# Shaping an antibody around a Phe-Pro-Phe patch

A proline flanked by two phenylalanines marks the site considered here, where a helix gives way to a loop in a stress-response A/B barrel domain-containing protein from leotiomyceta. The binder is an antibody Fv, and each round applies mutations to the running best. All structures and outcomes are computed predictions, untested by experiment.

Target: MTLVHIVLFKFRSDVTQEHKQKFVSELKTLKSLPSVKNGRLIVGGPSVTDPIERSKGFEISLLSYHENQDALAEYQASDEHHRVTSTYMFPFKEDLVRFDFEVDPEDEYMCAFPISKTA

Starting design: VH: QVQLQQSGPRLVRPSQTLSLTCAISGDSITTGVVFWSWIRQSPSRGLEWLGRTFYDEEWWNDYAVSVKSRITVNPDTSRNQFTLQLNSVTPEDTALYYCARESPVFKGPATLVFDYWGQGTLVTVSS VL: QSALTQPASVSGSPGQSITISCTGTSSDGERYDWLNWYQQHPDKAPKVLLYEVKPYDSGVSSRFSGSKSGNTASLTISGLQAEDQADYHCSSILVKEPLVFGGGTKLTVL

Co-folded model of the target and the binder:
Amino acid sequence: MTLVHIVLFKFRSDVTQEHKQKFVSELKTLKSLPSVKNGRLIVGGPSVTDPIERSKGFEISLLSYHENQDALAEYQASDEHHRVTSTYMFPFKEDLVRFDFEVDPEDEYMCAFPISKTA
Amino acid sequence: QVQLQQSGPRLVRPSQTLSLTCAISGDSITTGVVFWSWIRQSPSRGLEWLGRTFYDEEWWNDYAVSVKSRITVNPDTSRNQFTLQLNSVTPEDTALYYCARESPVFKGPATLVFDYWGQGTLVTVSS
Amino acid sequence: QSALTQPASVSGSPGQSITISCTGTSSDGERYDWLNWYQQHPDKAPKVLLYEVKPYDSGVSSRFSGSKSGNTASLTISGLQAEDQADYHCSSILVKEPLVFGGGTKLTVL
């Protein structure tokens, strides 16, 4: 079973690009957590949406795969996740959008991309 | 100007609860970009961060691993203050206790600093 | 014991330069971020001196400078003056702890 975790981040206008780059690099370290299914955690940004106004000021995105809701809860409760969010996100954010969904069983095969590297 | 004023008893018996209060003026405890922390200092352990509370749509807490089974930090929005409660104290909890505000700095790489501190309260734990 | 190790004391004569180290200890490559320095005179609360390796504000003398490499940070005070006699504390963030302080360093000006 696969649960997809999606988060869009909007930062306060006085937050520097250097900070946002640090946040992105720290988020990417979370892919090694055992609660992240097959290490599948992707961080993207800036938005390349055209016109950019359709991104509504959200400039960083996270997409991650988890086995189920319990795995997502374990991910969010981990010390590593807490450090990244408390340090680089919470004091600096303007807004977040979260959208988590369970993948339909008929689509599960589309979430099992081969990883070229042996575990 | 932000000021933090501490109050509470200075002598606590072993096994009792240590309780301290930090009153805030010049800022609101519900400011959503700062943390409200308790820190203690002793000759043997130096400065120790104990825990914090902060407001983001609801109240959240973070506690140091060494004390998390015994500590509670509570906000009081009506009095614009926050409290420390440390249960089951021993003589090893004897220390100078500070409250402090932890705030972001937005120049260069953004970071967090303790920019305002209370006056300190020396709490002795003994029979 | 703190995960950040500082020397217990350092000393220097007026006009000299001194360096105080702050070294992370880790068995599994813990990360050390947001390394700050605080100065504390006797009977007073600490005050922030450096954030990361930069002076906190224009009230911090240019004689104070910081550096960081790997899991070691250094605070250097040049042109040592009597009012620099104080305790100096580093702080950082670890994976398992939202915030830790070093053990502190007492600076004596001879």
């Amino acid at each position: 079973m696969t649960l997809v975790h999606i988060v869009l981040f909007k930062f306060r206008s006085d937050v520097t690009q250097e900070h946002k780059q640090k946040f992105v690099s720290e988020l990417k370290t979370l892919k090694s957590l055992p609660s992240v299914k097959n290490g599948r955690l992707i961080v993207g940004g800036p938005s390349v949406t055209d016109p950019i106004e359709r991104s509504k000021g959200f400039e960083i995105s996270l997409l991650s795969y988890h086995e189920n809701q319990d795995a997502l809860a374990e991910y969010q409760a981990s010390d590593e996740h807490h450090r990244v969010t408390s340090t680089y996100m919470f004091p600096f954010k303007e807004d977040l959008v979260r959208f988590d969904f369970e993948v339909d069983p008929e689509d599960e095969y589309m979430c099992a991309f081969p990883i070229s590297k042996t575990a | 100007q932000v000021q933090l004023q501490q109050s509470g008893p200075r002598l606590v018996r072993p096994s009792q609860t240590l309780s301290l209060t930090c009153a805030i003026s010049g800022d609101s405890i519900t400011t959503g970009v700062v943390f409200w922390s308790w820190i203690r200092q002793s000759p043997s352990r130096g400065l120790e961060w104990l825990g914090r509370t902060f407001y983001d749509e609801e109240w959240w807490n973070d506690y140091a691993v060494s004390v998390k089974s015994r500590i509670t930090v509570n906000p009081d929005t009506s009095r614009n203050q926050f409290t420390l409660q440390l249960n089951s104290v021993t003589p090893e909890d004897t220390a100078l206790y500070y409250c402090a505000r932890e705030s972001p700095v937005f120049k260069g790489p953004a970071t967090l600093v303790f920019d305002y501190w209370g006056q300190g309260t020396l709490v002795t734990v003994s029979s | 014991q703190s995960a950040l190790t500082q020397p217990a004391s350092v000393s220097g004569s007026p006009g000299q330069s001194i360096t105080i180290s702050c070294t992370g200890t880790s068995s599994d490559g813990e990360r050390y971020d947001w390394l700050n320095w605080y100065q504390q005179h006797p009977d007073k609360a600490p005050k922030v001196l450096l954030y990361e390796v930069k002076p906190y504000d224009s009230g911090v003398s240019s004689r104070f400078s910081g550096s960081k490499s790997g899991n070691t940070a250094s605070l250097t005070i040049s042109g040592l003056q009597a009012e620099d006699q104080a305790d100096y504390h580093c702080s950082s963030i670890l994976v398992k702890e939202p915030l830790v302080f070093g053990g502190g360093t007492k600076l004596t000006v001879l």

Numbering is sequential along each chain and follows no antibody scheme. At the outset, heavy-chain loops cover target Phe90, Pro91 and Phe92, while light-chain loops meet target helix residues including His19, Thr87 and Tyr88.

## Round 1

With histidine, glutamate and phenylalanine in place of heavy-chain Gly108, Ala110 and Thr111, the binder is predicted to bind far less tightly. In the starting design, this CDR-H3 alanine rests against target His19 and Phe92, while the glycine and threonine graze the surface. The variant cannot be placed reliably, so crowding by three larger side chains is only a plausible explanation. The starting design stays.

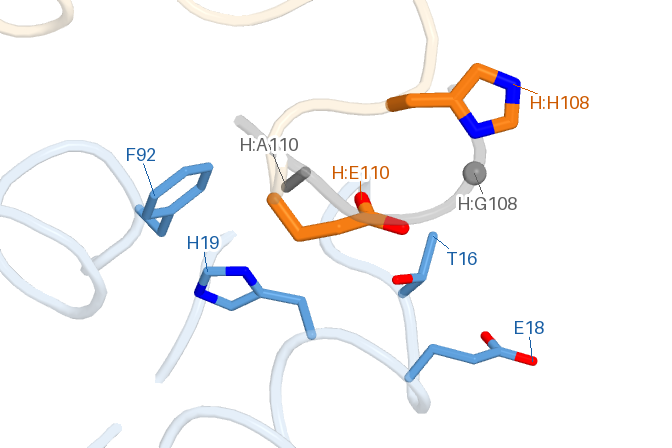
Glutamate and histidine in place of heavy-chain Ala110 and Gly108, near target Thr16, His19 and Phe92, with old side chains gray, new ones orange and target residues blue. Here and below, any dashes link polar atoms that lie close in one sampled model; only those that persist from model to model count as bonds in the text.

## Round 2

With serine in place of heavy-chain Val33 and threonine in place of light-chain Val95, the predicted affinity rises. In CDR-H1, valine only brushes target Arg12 and Pro91. Serine hydrogen-bonds to that arginine and to the proline's backbone, and sits against the proline. The CDR-L3 threonine makes only glancing contacts, so serine is the likelier contributor, though neither is tested alone. Both carry forward.

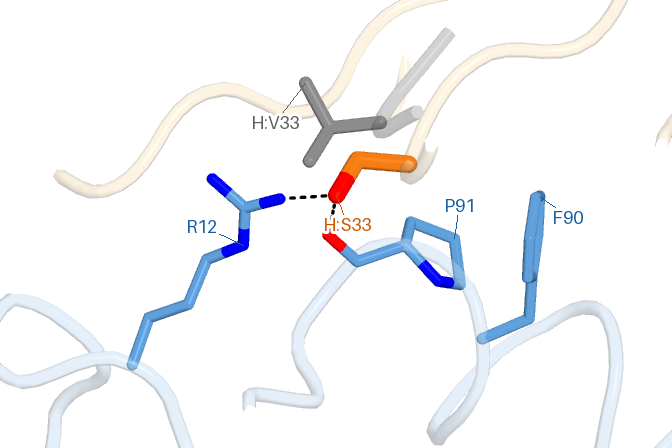
Serine in place of heavy-chain Val33, near target Arg12, Phe90 and Pro91.

## Round 3

Our calculations indicate that valine and tyrosine in place of heavy-chain Ser33 and Phe35, with phenylalanine in place of light-chain Trp34, disfavor complex formation. The serine's hydrogen bonds vanish. Tyrosine gains a bond to the backbone of target Ser86 but gives up packing with target Phe90, and the smaller CDR-L1 ring no longer reaches target His19. These losses apparently outweigh the gains here and elsewhere, and the mutations are dropped.

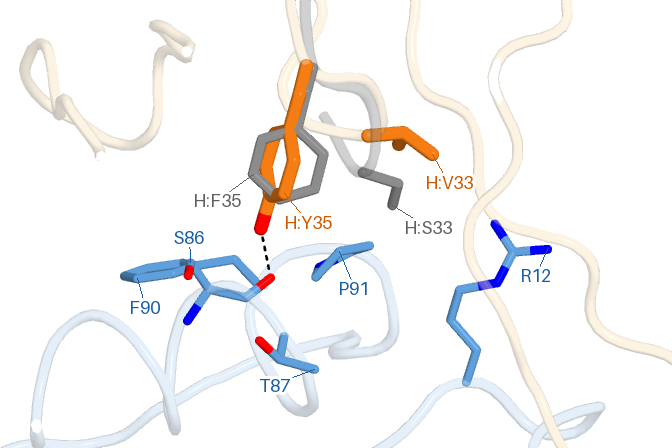
Tyrosine and valine in place of heavy-chain Phe35 and Ser33, near target Arg12, Ser86, Phe90 and Pro91.

## Round 4

With glutamines in place of heavy-chain Asp56 and Glu57, and threonine in place of heavy-chain Pro109, the target is expected to be bound far worse than by the running best. The two CDR-H2 acids form salt bridges with target Lys93 and Arg98, and the proline lies against target Glu18. Neutral glutamine cannot replace those charge pairs, which may explain the result, but the variant has no dependable pose to inspect. Nothing is kept.

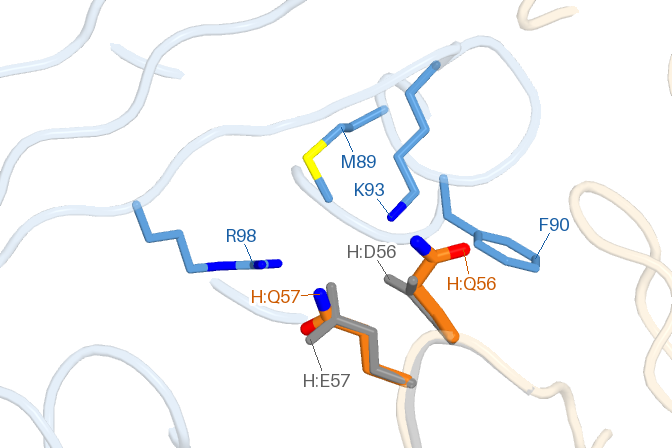
Glutamines in place of heavy-chain Asp56 and Glu57, overlaid on the earlier pose near target Phe90, Lys93 and Arg98.

## Round 5

With lysine in place of heavy-chain Gly32 and glutamate in place of light-chain Thr95, the modelled complex seems more loosely bound. Both original residues only skim the target. The lysine hydrogen-bonds to the backbone of target Glu94, and the glutamate's backbone bonds to target Arg83. These added contacts do not explain the decline, and the running best stands.

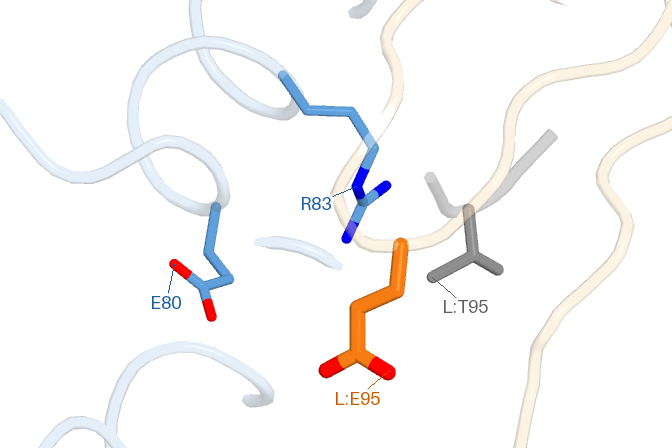
Glutamate in place of light-chain Thr95, near target Glu80 and Arg83.

## Round 6

With tyrosine and glycine in place of heavy-chain Phe106 and Lys107, and alanine in place of light-chain Leu94, the binder is predicted to bind more tightly. Tyrosine preserves the CDR-H3 ring's packing against target Arg12, Asp14, Val15 and Phe92, and adds hydrogen bonds to target Arg12 and the Pro91 backbone. Meanwhile, heavy-chain Ser33 loses its bond to that arginine. The glycine and alanine hardly meet the target. A hydroxyl-bearing ring plausibly suits this partly polar patch, but the gain belongs to the three together, and all carry forward.

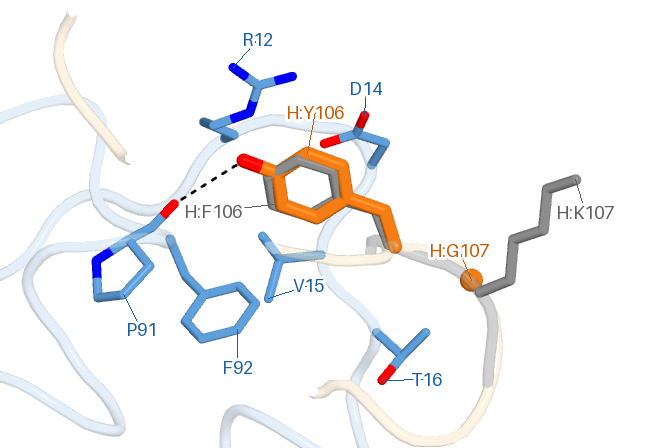
Tyrosine and glycine in place of heavy-chain Phe106 and Lys107, near target Arg12, Asp14, Pro91 and Phe92.

## Round 7

With histidine in place of heavy-chain Asn61, the computed affinity falls. Either side chain at this CDR-H2 position only grazes target His82. Elsewhere, two hydrogen bonds return along with a close approach of like charges, leaving no clear explanation. Histidine is set aside.

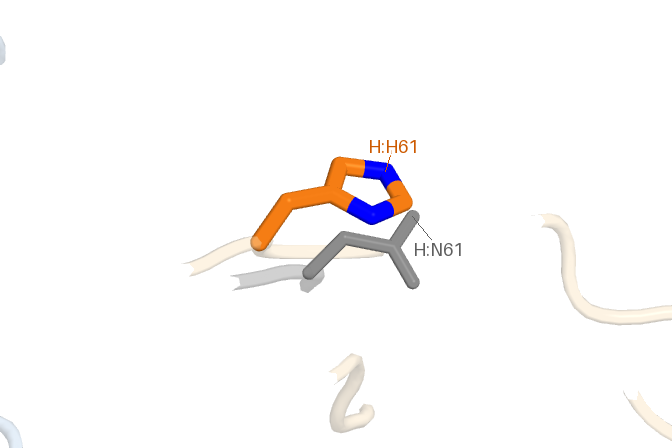
Histidine in place of heavy-chain Asn61, with no target residue near enough to draw.

## Round 8

Our calculations indicate that serine in place of heavy-chain Ala110 favors complex formation. Both residues nestle against target His19 and Phe92, so the contacts do not account for the gain. Serine may suit the spot by staying small while offering a hydroxyl near the histidine. It joins the running best.

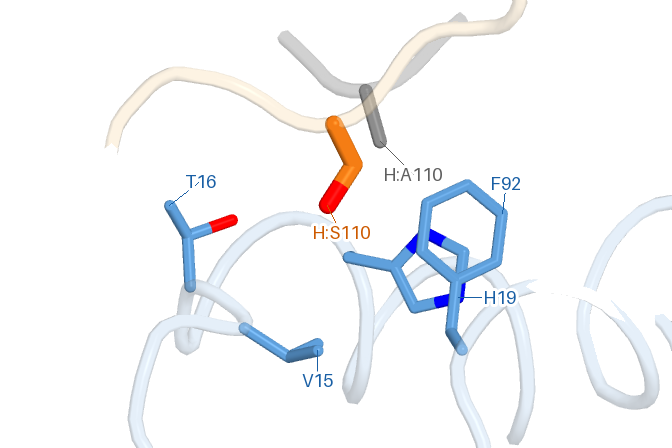
Serine in place of heavy-chain Ala110, near target His19 and Phe92.

## Round 9

With asparagine and aspartate in place of heavy-chain Trp60 and Val105, the target is expected to be bound much worse than by the running best. The CDR-H2 tryptophan leans on target His82, a contact asparagine fails to keep, and heavy-chain Phe54 also loses that histidine. Neither valine nor aspartate steadily touches the target. Lost aromatic packing is a likely cause, although the new charge could also disturb CDR-H3. Both mutations are discarded.

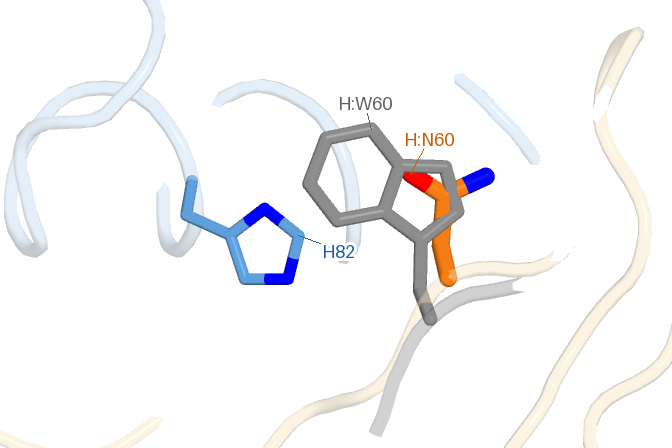
Asparagine in place of heavy-chain Trp60, near target His82.

## Round 10

With leucine and glutamine in place of light-chain Ile93 and Thr95, the modelled complex seems more loosely bound. Leucine makes fuller contact with target Thr87 than isoleucine does, but glutamine lacks the backbone hydrogen bond that threonine now makes to target Arg83. The trade may be unfavorable, and CDR-L3 stays as it was.

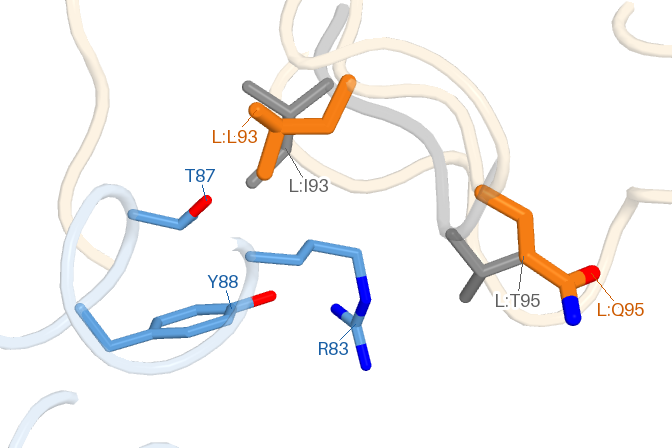
Leucine and glutamine in place of light-chain Ile93 and Thr95, near target Arg83, Thr87 and Tyr88.

## Round 11

With valine and asparagine in place of light-chain Trp34 and Thr95, the binder is predicted to bind far less tightly. Tryptophan spans target His19, Thr87, Tyr88 and Phe92, whereas the short valine holds none of them. Asparagine retains the backbone bond to target Arg83, which points to the missing ring as the likelier problem. Neither is kept.

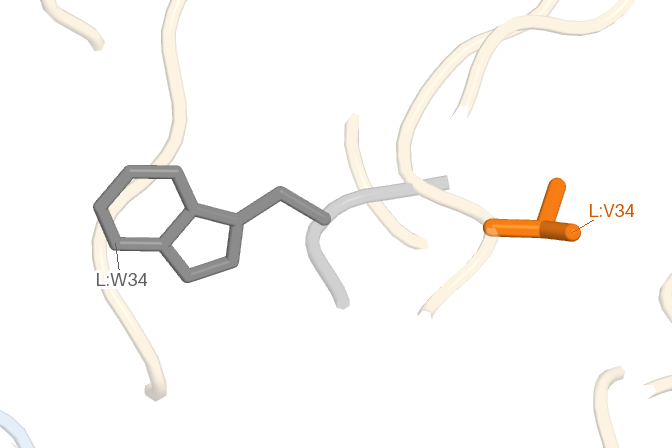
Valine in place of light-chain Trp34, with the old binder overlaid on the new pose and no target residue near enough to draw.

## Round 12

With glutamine and leucine in place of heavy-chain Asn61 and Glu102, the predicted affinity rises. The asparagine's faint touch on target His82 disappears, and neither new residue has a lasting target contact. Heavy-chain Arg52, however, gains a hydrogen bond to target Ser86. The effect may be indirect, perhaps through the way the loops settle. Both mutations carry forward.

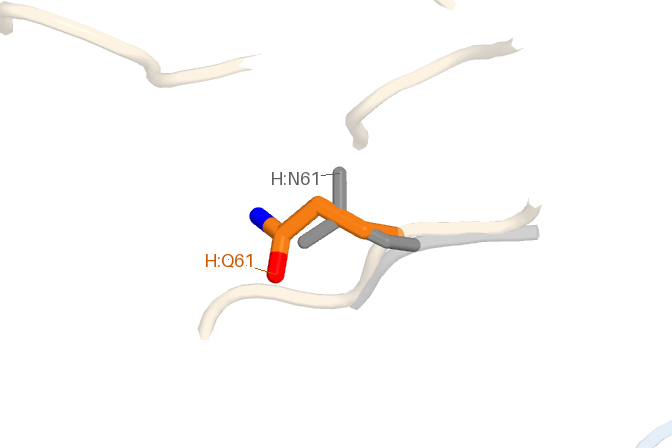
Glutamine in place of heavy-chain Asn61, with no target residue near enough to draw.

## Round 13

Our calculations indicate that phenylalanine, proline and glycine in place of heavy-chain Trp60, Tyr106 and Ser110 disfavor complex formation. Phenylalanine still meets target His82, but proline loses the tyrosine's remaining packing, against target Arg12. Glycine gives up close contact with target His19 and Phe92, including a hydrogen bond that serine by now makes to the histidine. The CDR-H3 losses probably contribute, and the running best is unchanged.

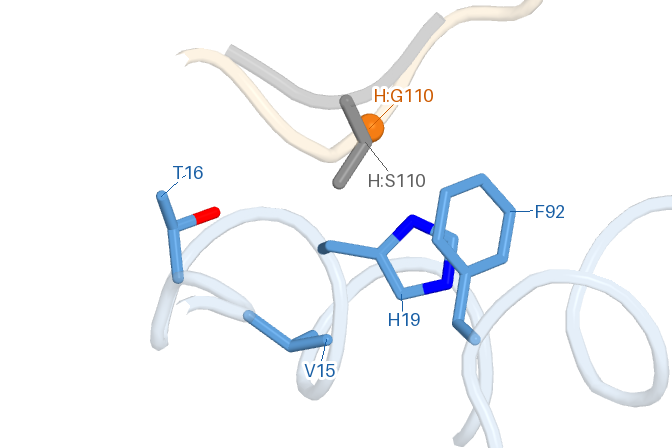
Glycine in place of heavy-chain Ser110, near target His19 and Phe92.

## Round 14

With threonine and asparagine in place of light-chain Trp34 and Ile93, the target is expected to be bound worse than by the running best. Threonine, like valine earlier, keeps none of the tryptophan's broad packing, while asparagine remains as peripheral as isoleucine. This again suggests that a small side chain cannot stand in for the ring. Both are dropped.

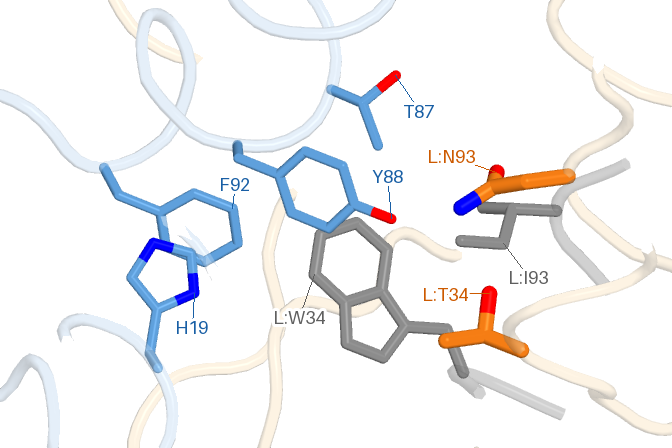
Threonine and asparagine in place of light-chain Trp34 and Ile93, near target His19, Thr87, Tyr88 and Phe92.

## What the target wants from a binder

The best design overall comes from round 12. It has a confidently modelled interface and is predicted to bind far better than the start. Its mutations give heavy-chain Ser33, Gln61, Leu102, Tyr106, Gly107 and Ser110, and light-chain Ala94 and Thr95.

Final design: VH: QVQLQQSGPRLVRPSQTLSLTCAISGDSITTGSVFWSWIRQSPSRGLEWLGRTFYDEEWWQDYAVSVKSRITVNPDTSRNQFTLQLNSVTPEDTALYYCARLSPVYGGPSTLVFDYWGQGTLVTVSS VL: QSALTQPASVSGSPGQSITISCTGTSSDGERYDWLNWYQQHPDKAPKVLLYEVKPYDSGVSSRFSGSKSGNTASLTISGLQAEDQADYHCSSIATKEPLVFGGGTKLTVL

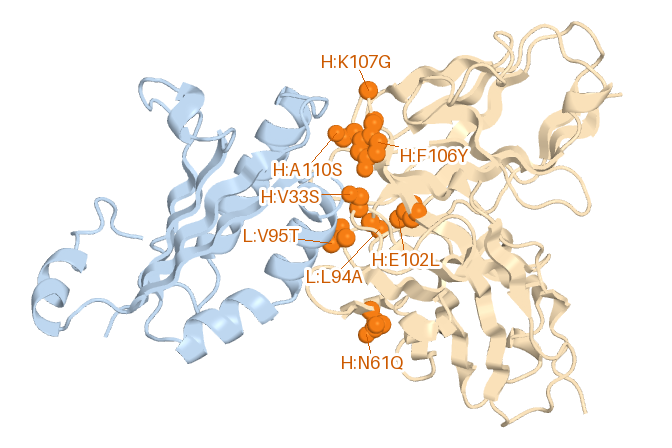
The whole final complex, with the target pale blue, the binder pale orange and side chains that differ from the start as orange spheres.

The predictions favor a hydrophobic cover over target Phe90, Pro91 and Phe92, supplied by heavy-chain Phe35, Phe54, Pro104 and Leu112. They also favor large rings against the helices: light-chain Trp34 across target His19, Thr87 and Tyr88, and heavy-chain Trp60 on target His82.

Around this core, the favored designs keep acids at heavy-chain positions 56 and 57, facing target Lys93 and Arg98. They place small hydroxyl-bearing side chains at heavy-chain positions 33 and 110, and tyrosine at heavy-chain position 106 beside target Arg12.

The predictions argue against shrinking the tryptophans, neutralizing those acids, adding bulk around heavy-chain position 110 or putting histidine at heavy-chain position 61. Because most mutations come in groups, most of these preferences for individual positions remain inferences.